# Side-chain replacements in an antibody against a DUF551 protein

The antibody Fv in this study covered a strongly acidic surface of a DUF551 domain-containing protein. Strands exposed hydrophobic side chains and backbone groups there, while glutamates and aspartates crowded the adjoining loops.

Target sequence: MTTDNWIKVEEKLPNENETVWITNGKGWVALGCLAYVEDGYLWGISNGEIYPKDGKIMTEVDLEEELDVKFWHSVPDIPKILKQTTQDDNTR

Starting antibody: VH: QVQLVESGPALVKPTQTLTLTCSFSGFSLSASRLTISWIRQPPGKALEWLALILSERRKLYSSSLKTRLTISKDTSKSQVVLTMTNMDPVDTATYYCARVTLNVALNTLFLSLWGRGTLVTVSS VL: QPVLTQPPSASGTPGQRVTISCSGSSSNIGSNGVSWYQQVPGTAPKLLIYGNSSRPSGVPDRFSGSKSATSASLAISGLQSEDEADYYCAAQDGPRSLSTVFGGGTKLTVL

Predicted starting complex, target first:
Amino acid sequence: MTTDNWIKVEEKLPNENETVWITNGKGWVALGCLAYVEDGYLWGISNGEIYPKDGKIMTEVDLEEELDVKFWHSVPDIPKILKQTTQDDNTR
Amino acid sequence: QVQLVESGPALVKPTQTLTLTCSFSGFSLSASRLTISWIRQPPGKALEWLALILSERRKLYSSSLKTRLTISKDTSKSQVVLTMTNMDPVDTATYYCARVTLNVALNTLFLSLWGRGTLVTVSS
Amino acid sequence: QPVLTQPPSASGTPGQRVTISCSGSSSNIGSNGVSWYQQVPGTAPKLLIYGNSSRPSGVPDRFSGSKSATSASLAISGLQSEDEADYYCAAQDGPRSLSTVFGGGTKLTVL
């Protein structure tokens, strides 16, 4: 697939606390989120703790005031195999 | 993996200025830019939060100690520096630096990794 | 003065379940997640629970946390002698605040 659906931060921001792919467009890619702390938005980079919660992929983040995020991309919902072991027991 | 090490231990005289350094190392994009908090614990007493630095533009101090504390970051050295003026024997304590992490699900902060601590003694 | 209220001590015998309470207000526990720290005598505090009930890697599942309104609780089941330590709760003070407030600590004795 050659589709590049990365979104420019200057055009649109993700929902706060939504796990997303982030990049500066120049040399790094990471998981992270946008957080709102006190009176401003800050980007956070995943600390490597990645887990499922409420059908979503979640991560804990280290906040960075000067992280140069230019683009972001959504992450998929939790893998279907996990839904079959936890959620499908309720509906099957 | 991030490690935190406080400078010291230190012996200071009353009225002197204490300077503590929290050094951190690791292999990640954010290792040199960690959010750091300082906490102290007088012997046999409870933990007391002192200060936090996210960036040079975003710092917070304990309200009771605000006039005596200064916190700064040197990202080129992967260090955070705490300065506390006018030391008094009641300031004798173990001082800790700690890594601050966001719990994304609840949008709340917690102290994910603590240094070993450094004893600061203020002799009379 | 600690902002959060904990009992100064607690005790139990090996194998028992012990709970440690942490009482706060709407501005701290009521608005924010609670974290718990274990401090074995002579050592630095160690993260035990964050986000009310989450355990970091390496913390046994016999440690559990909960929160209701402006109070939080740490439970230790299957008490072991190495659980003898001081336990501190903490929370931010104010919604989305960078400040942290601690409880006064609870000294747990394993009899």
């Amino acid at each position: 697939m050659t589709t590049d659906n990365w979104i420019k931060v200057e055009e649109k921001l993700p929902n706060e606390n939504e796990t997303v792919w982030i990049t500066n467009g120049k040399g790094w890619v990471a998981l992270g989120c946008l957080a709102y702390v006190e009176d401003g938005y800050l980007w956070g980079i995943s600390n490597g703790e990645i887990y499922p919660k409420d059908g979503k992929i979640m991560t804990e983040v280290d906040l960075e005031e000067e992280l140069d995020v230019k683009f972001w991309h959504s992450v998929p919902d939790i893998p279907k195999i996990l839904k079959q072991t936890t959620q499908d027991d309720n509906t099957r | 993996q991030v490690q935190l090490v406080e400078s010291g231990p230190a012996l200071v005289k009353p009225t002197q200025t204490l300077t503590l350094t929290c050094s951190f190392s690791g292999f990640s994009l954010s290792a040199s830019r960690l959010t750091i908090s300082w906490i102290r614990q007088p012997p046999g007493k409870a933990l007391e939060w002192l200060a936090l630095i996210l960036s040079e533009r975003r710092k917070l101090y304990s309200s009771s100690l605000k006039t005596r504390l200064t916190i700064s970051k040197d990202t080129s050295k992967s260090q955070v520096v705490l300065t506390m003026t006018n030391m008094d024997p009641v300031d004798t304590a173990t001082y800790y630096c700690a890594r601050v992490t966001l719990n994304v699900a609840l949008n709340t902060l917690f102290l994910s990794l603590w240094g070993r601590g450094t004893l600061v003694t203020v002799s009379s | 003065q600690p902002v959060l209220t904990q009992p100064p001590s607690a005790s139990g015998t090996p194998g028992q379940r012990v709970t440690i309470s942490c009482s706060g207000s709407s501005s701290n526990i009521g608005s924010n997640g609670v974290s718990w720290y274990q401090q074995v005598p002579g050592t630095a505090p160690k993260l035990l629970i964050y986000g009310n009930s989450s355990r970091p890697s390496g913390v046994p599942d016999r440690f559990s946390g909960s929160k209701s309104a402006t109070s939080a609780s740490l439970a230790i089941s299957g008490l072991q002698s190495e659980d003898e330590a001081d336990y501190y709760c903490a929370a931010q003070d104010g919604p989305r605040s960078l400040s942290t407030v601690f409880g006064g600590g609870t000294k747990l004795t394993v009899l």

All structures and changes in binding were computed from modelled interfaces, not measured. Antibody residues carry H: or L: for the heavy or light chain, target residues have no prefix, and numbering is sequential along each chain. Each candidate was built on and compared with the template, the best design up to that point.

## L:serine 54 to threonine

Changing L:serine 54 to threonine gave a predicted gain and a new template. In CDR-L2, serine had no steady partner, whereas threonine brushed Asn90 and Arg92 in the target's tail. A hydrogen bond also appeared between L:Tyr50 and Arg92, so the added methyl group may have acted indirectly.

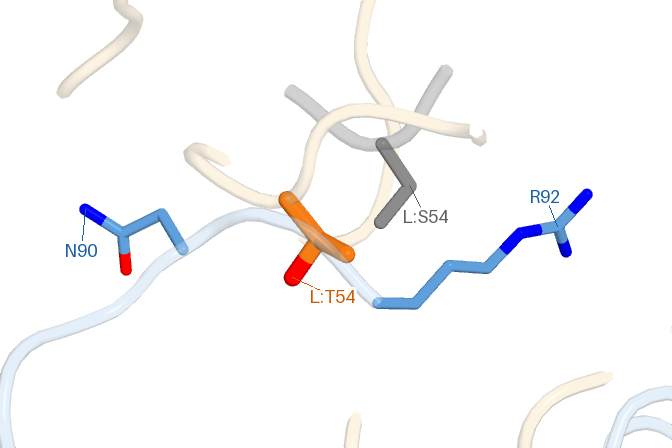
L:serine 54 to threonine beside Asn90 and Arg92, with the old side chain gray, the new one orange and target residues blue. Only one of the repeated predictions is pictured each time, with dashes for its possible hydrogen bonds; the description keeps to bonds found in a majority of the models.

## H:leucine 106 to valine

The replacement of H:leucine 106 by valine underperformed in silico and was dropped. Leucine had grazed Tyr51 and Lys53 from CDR-H3, but valine kept no steady contact. Its neighbours H:Val104 and H:Ala105 changed packing partners, suggesting that the shorter, beta-branched residue had reseated the loop.

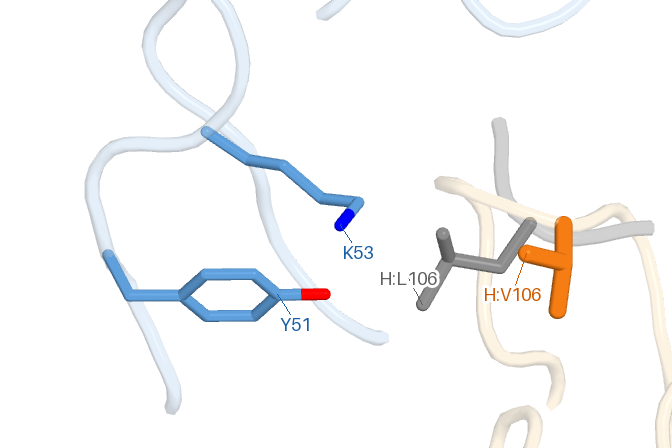
H:leucine 106 to valine, with Tyr51 and Lys53.

## H:serine 32 to tyrosine and H:arginine 99 to asparagine

Together, H:serine 32 to tyrosine and H:arginine 99 to asparagine were disfavored by the calculation, and neither was kept. The first removed a faint contact with Glu64, and the second reduced a salt bridge with Asp62 to a light touch. The lost charge pair seemed the likelier cause, although the effects were not separated.

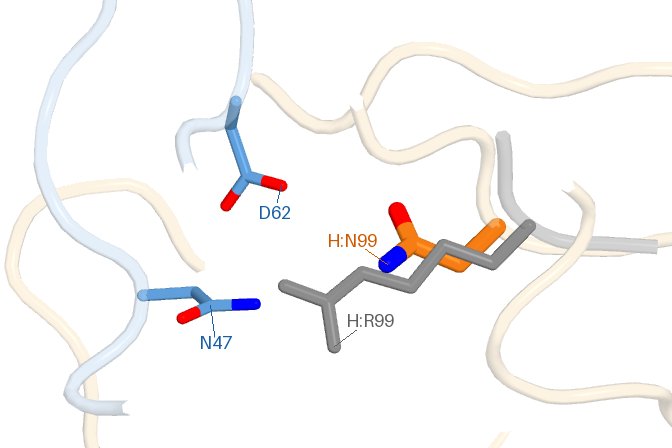
H:arginine 99 to asparagine, with Asn47 and Asp62.

## L:serine 53 to leucine

Taking L:serine 53 to leucine left predicted binding about the same, and the template stood. Leucine packed against Asn90, which serine had only skimmed, but a polar amide probably offered little reward for hydrophobic contact.

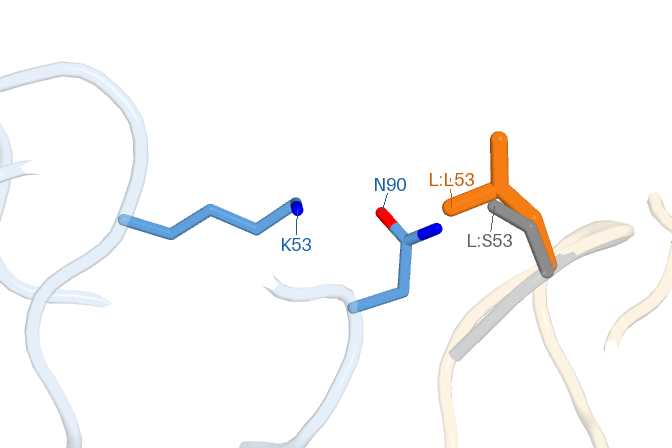
L:serine 53 to leucine, with Lys53 and Asn90.

## H:arginine 58 to tyrosine

Changing H:arginine 58 to tyrosine brought a predicted loss, so arginine stayed. Its salt bridge from CDR-H2 to Glu65 gave way to glancing contacts with Val37, Glu38, Leu42 and Glu65, and several hydrogen bonds vanished elsewhere. A neutral ring apparently could not stand in for the cation.

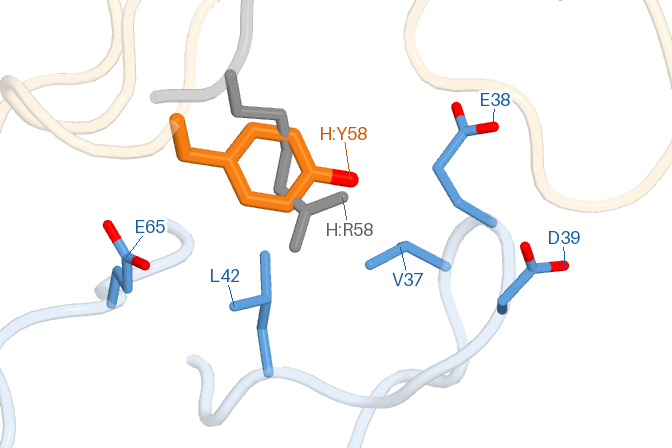
H:arginine 58 to tyrosine, with Val37, Glu38, Asp39, Leu42 and Glu65.

## H:asparagine 103 to histidine

The candidate carrying H:asparagine 103 to histidine roughly tied with the template in silico and was set aside. Hydrogen bonds to Tyr51 and Glu60 were exchanged for packing against Glu60. H:Val104 gained contacts with Glu60 while leaving Glu16 and Ala35, and these changes may have cancelled.

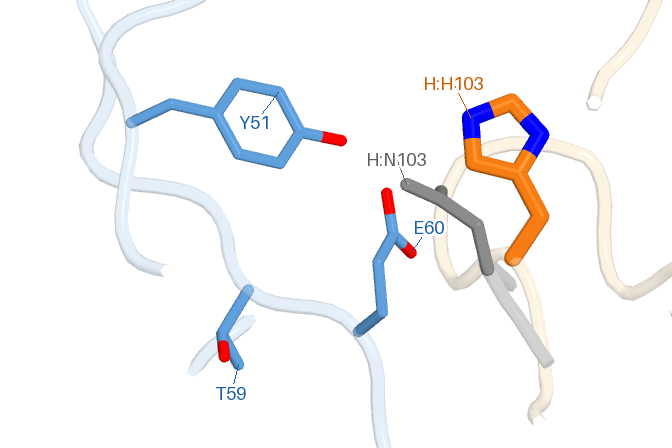
H:asparagine 103 to histidine, with Tyr51, Thr59 and Glu60.

## H:arginine 33 to proline and L:arginine 55 to leucine

Combining H:arginine 33 to proline with L:arginine 55 to leucine produced a predicted loss, and both arginines remained. H:Arg33 had rested on Ile45 and formed a salt bridge with Glu64, whereas proline scarcely reached Glu64. L:Arg55 had made backbone hydrogen bonds with Asn90 and Arg92 and another hydrogen bond to Thr91, none of which survived with leucine. Either replacement could have been responsible.

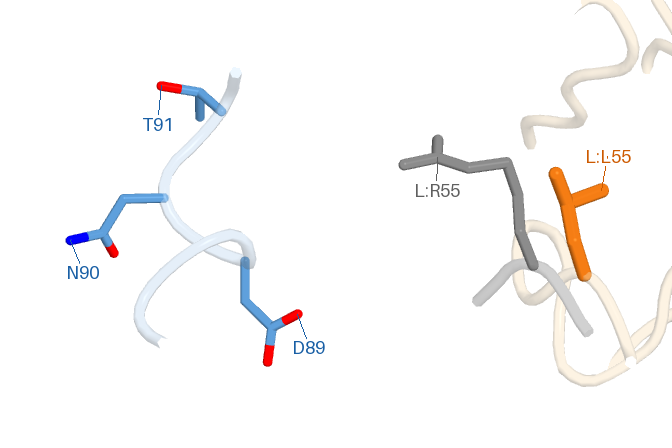
L:arginine 55 to leucine, with Asp89, Asn90 and Thr91.

## H:serine 55 to tyrosine and L:arginine 96 to tryptophan

With H:serine 55 to tyrosine and L:arginine 96 to tryptophan, the candidate underperformed severely in silico and was discarded. H:Ser55 had hydrogen-bonded to Glu65, while L:Arg96 had paired with Glu16 and held the backbone of Tyr36 and Glu38. The new complex could not be modelled reliably, so disruption of these polar sites by bulky rings was only a plausible explanation.

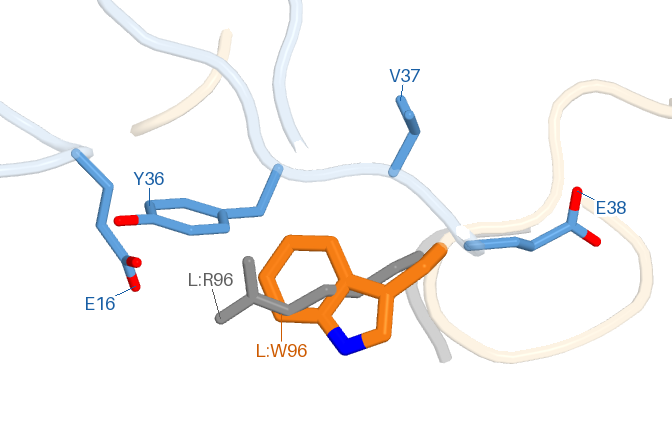
L:arginine 96 to tryptophan, with Glu16, Tyr36, Val37 and Glu38.

## H:arginine 58 to asparagine

Shortening H:arginine 58 to asparagine was disfavored by the calculation and not retained. The Glu65 salt bridge disappeared, leaving marginal contact with Leu42 and Glu65. Since a small amide and a large ring had both fallen short, the position probably depended on arginine's charge and reach.

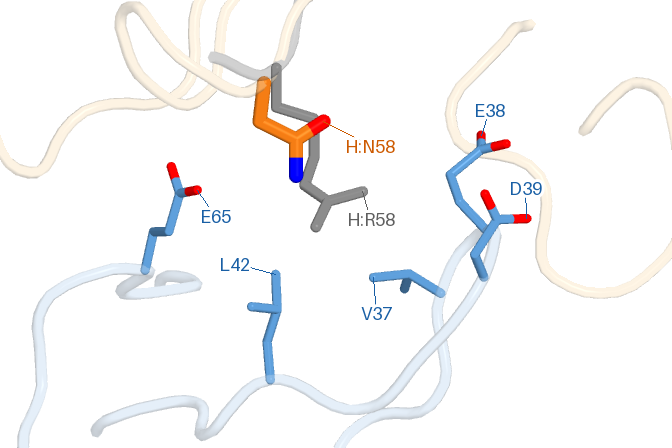
H:arginine 58 to asparagine, with Val37, Glu38, Asp39, Leu42 and Glu65.

## H:leucine 102 to lysine

The candidate with H:leucine 102 to lysine outperformed the template in silico and took its place. Lysine preserved the backbone hydrogen bond with Val61 and the packing against Val61 and Leu63, and also reached Ala35. Its methylene chain apparently did leucine's work, while its charge may have suited the acidic surroundings even without a salt bridge.

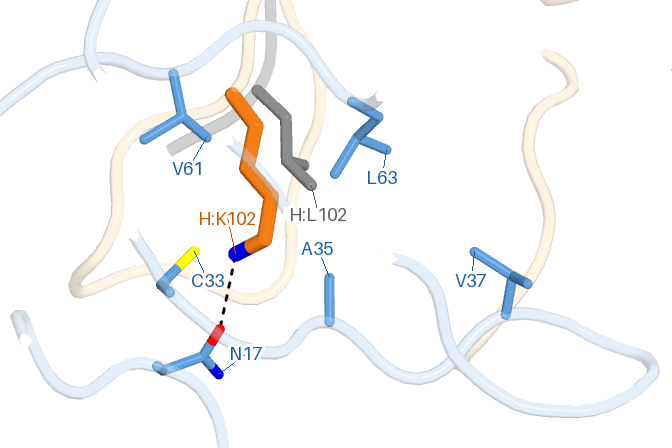
H:leucine 102 to lysine, with Asn17, Ala35, Val61 and Leu63.

## H:asparagine 107 to aspartate and L:tyrosine 50 to phenylalanine

Pairing H:asparagine 107 to aspartate with L:tyrosine 50 to phenylalanine yielded a predicted gain, and both entered the template. Aspartate packed against Asn17 and hydrogen-bonded to it, where asparagine had merely brushed Glu16 and Asn17. The framework ring at L:50, now lacking its hydroxyl, gave up hydrogen bonds to Tyr51 and Glu60 and lay against Arg92. Neither replacement could be credited alone.

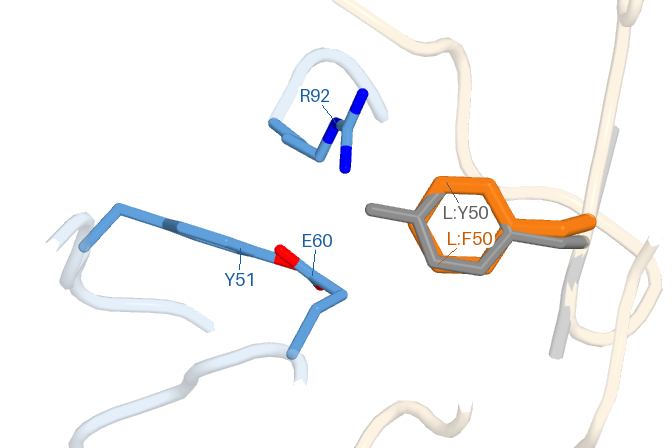
L:tyrosine 50 to phenylalanine, with Tyr51, Glu60 and Arg92.

## H:asparagine 103 to aspartate and L:proline 56 to arginine

The joint change of H:asparagine 103 to aspartate and L:proline 56 to arginine was favored by the calculation and carried forward. Aspartate kept the hydrogen bond to Tyr51 and formed a salt bridge with Arg92, but its former partner Glu60 became a nearby like charge. Where proline had grazed Arg92, L:Arg56 formed a salt bridge with that same Glu60. The arginine may thus have offset the repulsion, though neither replacement was tried singly.

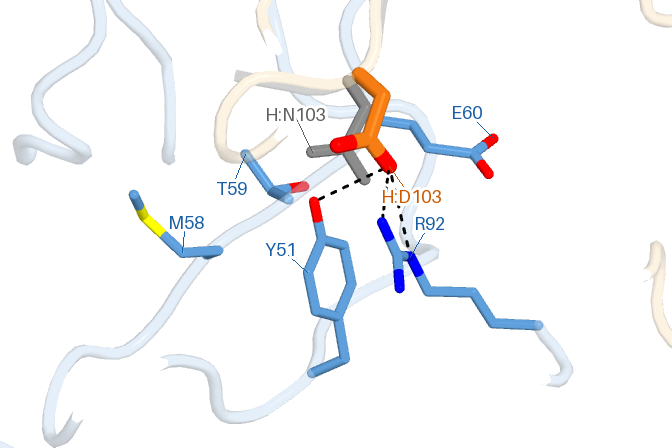
H:asparagine 103 to aspartate, with Tyr51, Glu60 and Arg92.

## L:serine 99 to tyrosine

Enlarging L:serine 99 to tyrosine made no clear computed difference, and serine was kept. The ring turned a faint CDR-L3 contact with Glu38 into packing, and H:Arg57 gained a salt bridge with Glu65. The contacts did not explain the lack of benefit.

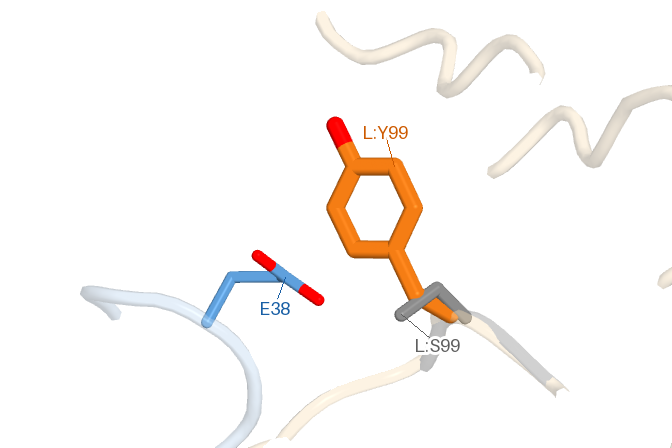
L:serine 99 to tyrosine, with Glu38.

## H:lysine 102 to arginine

Changing H:lysine 102 to arginine caused a large predicted loss, leaving lysine in the template. Arginine retained the contacts with Asn17, Ala35 and Val61 and added Leu63, so its own contacts did not account for the result. Elsewhere, hydrogen bonds were lost from H:Arg58 to Val37, H:Ala105 to Tyr51 and H:Asp107 to Asn17. The broad guanidinium group may have displaced its surroundings in a way that leucine and lysine had not.

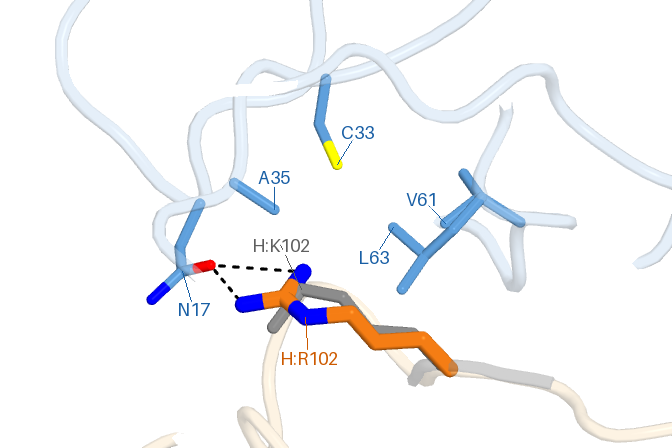
H:lysine 102 to arginine, with Asn17, Cys33, Ala35, Val61 and Leu63.

## H:leucine 106 to arginine and L:threonine 54 to aspartate

A candidate bearing H:leucine 106 to arginine and L:threonine 54 to aspartate underperformed in silico and was abandoned. Arginine engaged Asn17 in place of leucine's slight contact with Arg92. Aspartate formed a salt bridge with Lys53 but surrendered threonine's hydrogen bond to Asn90 and packing against Arg92. CDR-H1 also lost contacts, and the new interactions apparently did not repay the combined cost.

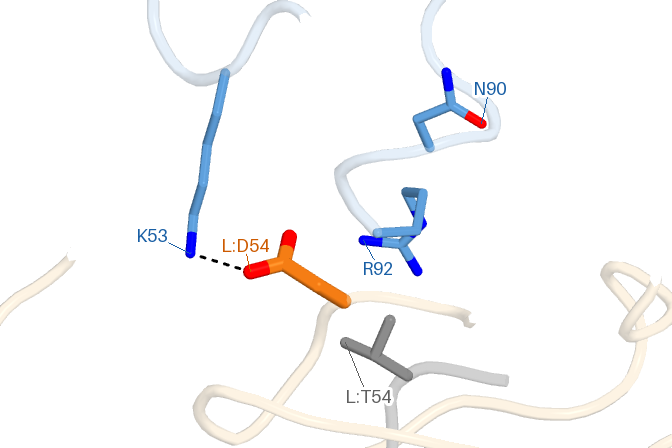
L:threonine 54 to aspartate, with Lys53, Asn90 and Arg92.

## H:leucine 29 to isoleucine

Switching H:leucine 29 to isoleucine was about neutral in the calculation, and the template was unchanged. Leucine's packing against Trp28 and Ile45 was lost with nothing in its place, suggesting that it had contributed little.

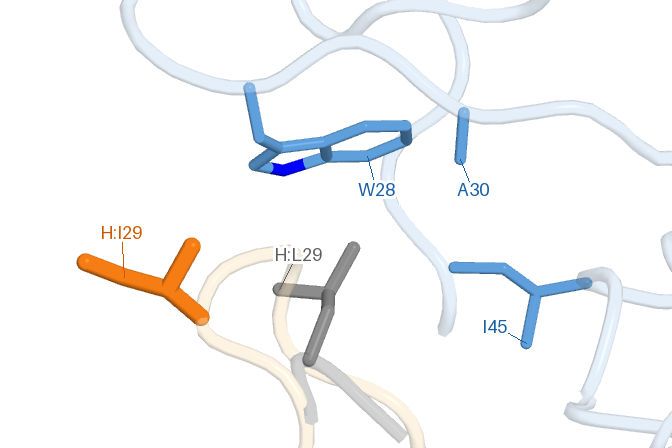
H:leucine 29 to isoleucine, with Trp28, Ala30 and Ile45.

## H:arginine 99 to glutamate

Converting H:arginine 99 to glutamate was strongly disfavored by the calculation and rejected. Arginine had formed a salt bridge with Asp62, and with glutamate no dependable model of the complex emerged. Repulsion between carboxylates was a likely cause, consistent with the smaller predicted loss for the earlier pair that put neutral asparagine here.

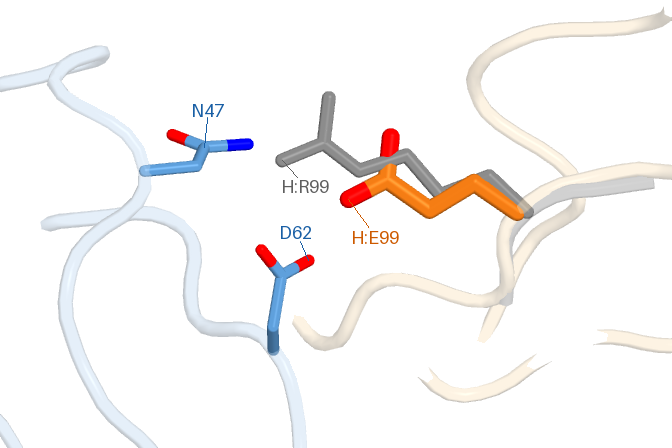
H:arginine 99 to glutamate, with Asn47 and Asp62.

## The resulting antibody and the target's preferences

The best design carried L:Phe50, L:Thr54, L:Arg56, H:Lys102, H:Asp103 and H:Asp107. It far outperformed the starting antibody in silico, and its interface was predicted with confidence.

Final antibody: VH: QVQLVESGPALVKPTQTLTLTCSFSGFSLSASRLTISWIRQPPGKALEWLALILSERRKLYSSSLKTRLTISKDTSKSQVVLTMTNMDPVDTATYYCARVTKDVALDTLFLSLWGRGTLVTVSS VL: QPVLTQPPSASGTPGQRVTISCSGSSSNIGSNGVSWYQQVPGTAPKLLIFGNSTRRSGVPDRFSGSKSATSASLAISGLQSEDEADYYCAAQDGPRSLSTVFGGGTKLTVL

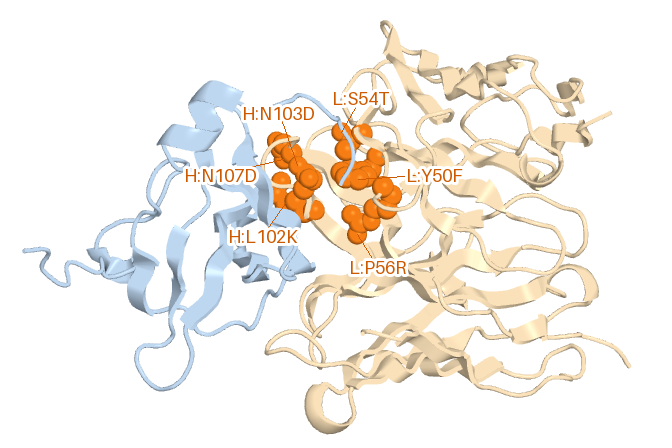
The whole final complex, with the target pale blue, the antibody pale orange and side chains that differ from the start as orange spheres.

The predictions favored arginines facing the target's carboxylates, most clearly H:Arg58 at Glu65 and H:Arg99 at Asp62. L:Arg96 at Glu16 and L:Arg56 at Glu60 fitted this pattern, though they were tested only in pairs. At the centre, the preferred CDR-H3 bonded to the backbone of Thr59 and Val61, with a slender lysine at H:102, a hydrophobic valine at H:104, and aspartates at H:103 and H:107 meeting Arg92 and Asn17. L:Phe50, L:Thr54 and L:Arg55 held the target's tail through packing and hydrogen bonds.

The calculation argued against neutralizing H:Arg58, reversing the charge at H:99, placing arginine at H:102, shortening H:Leu106 to valine, or putting bulky rings at both H:55 and L:96. Extra packing at L:53 or L:99 brought no predicted gain.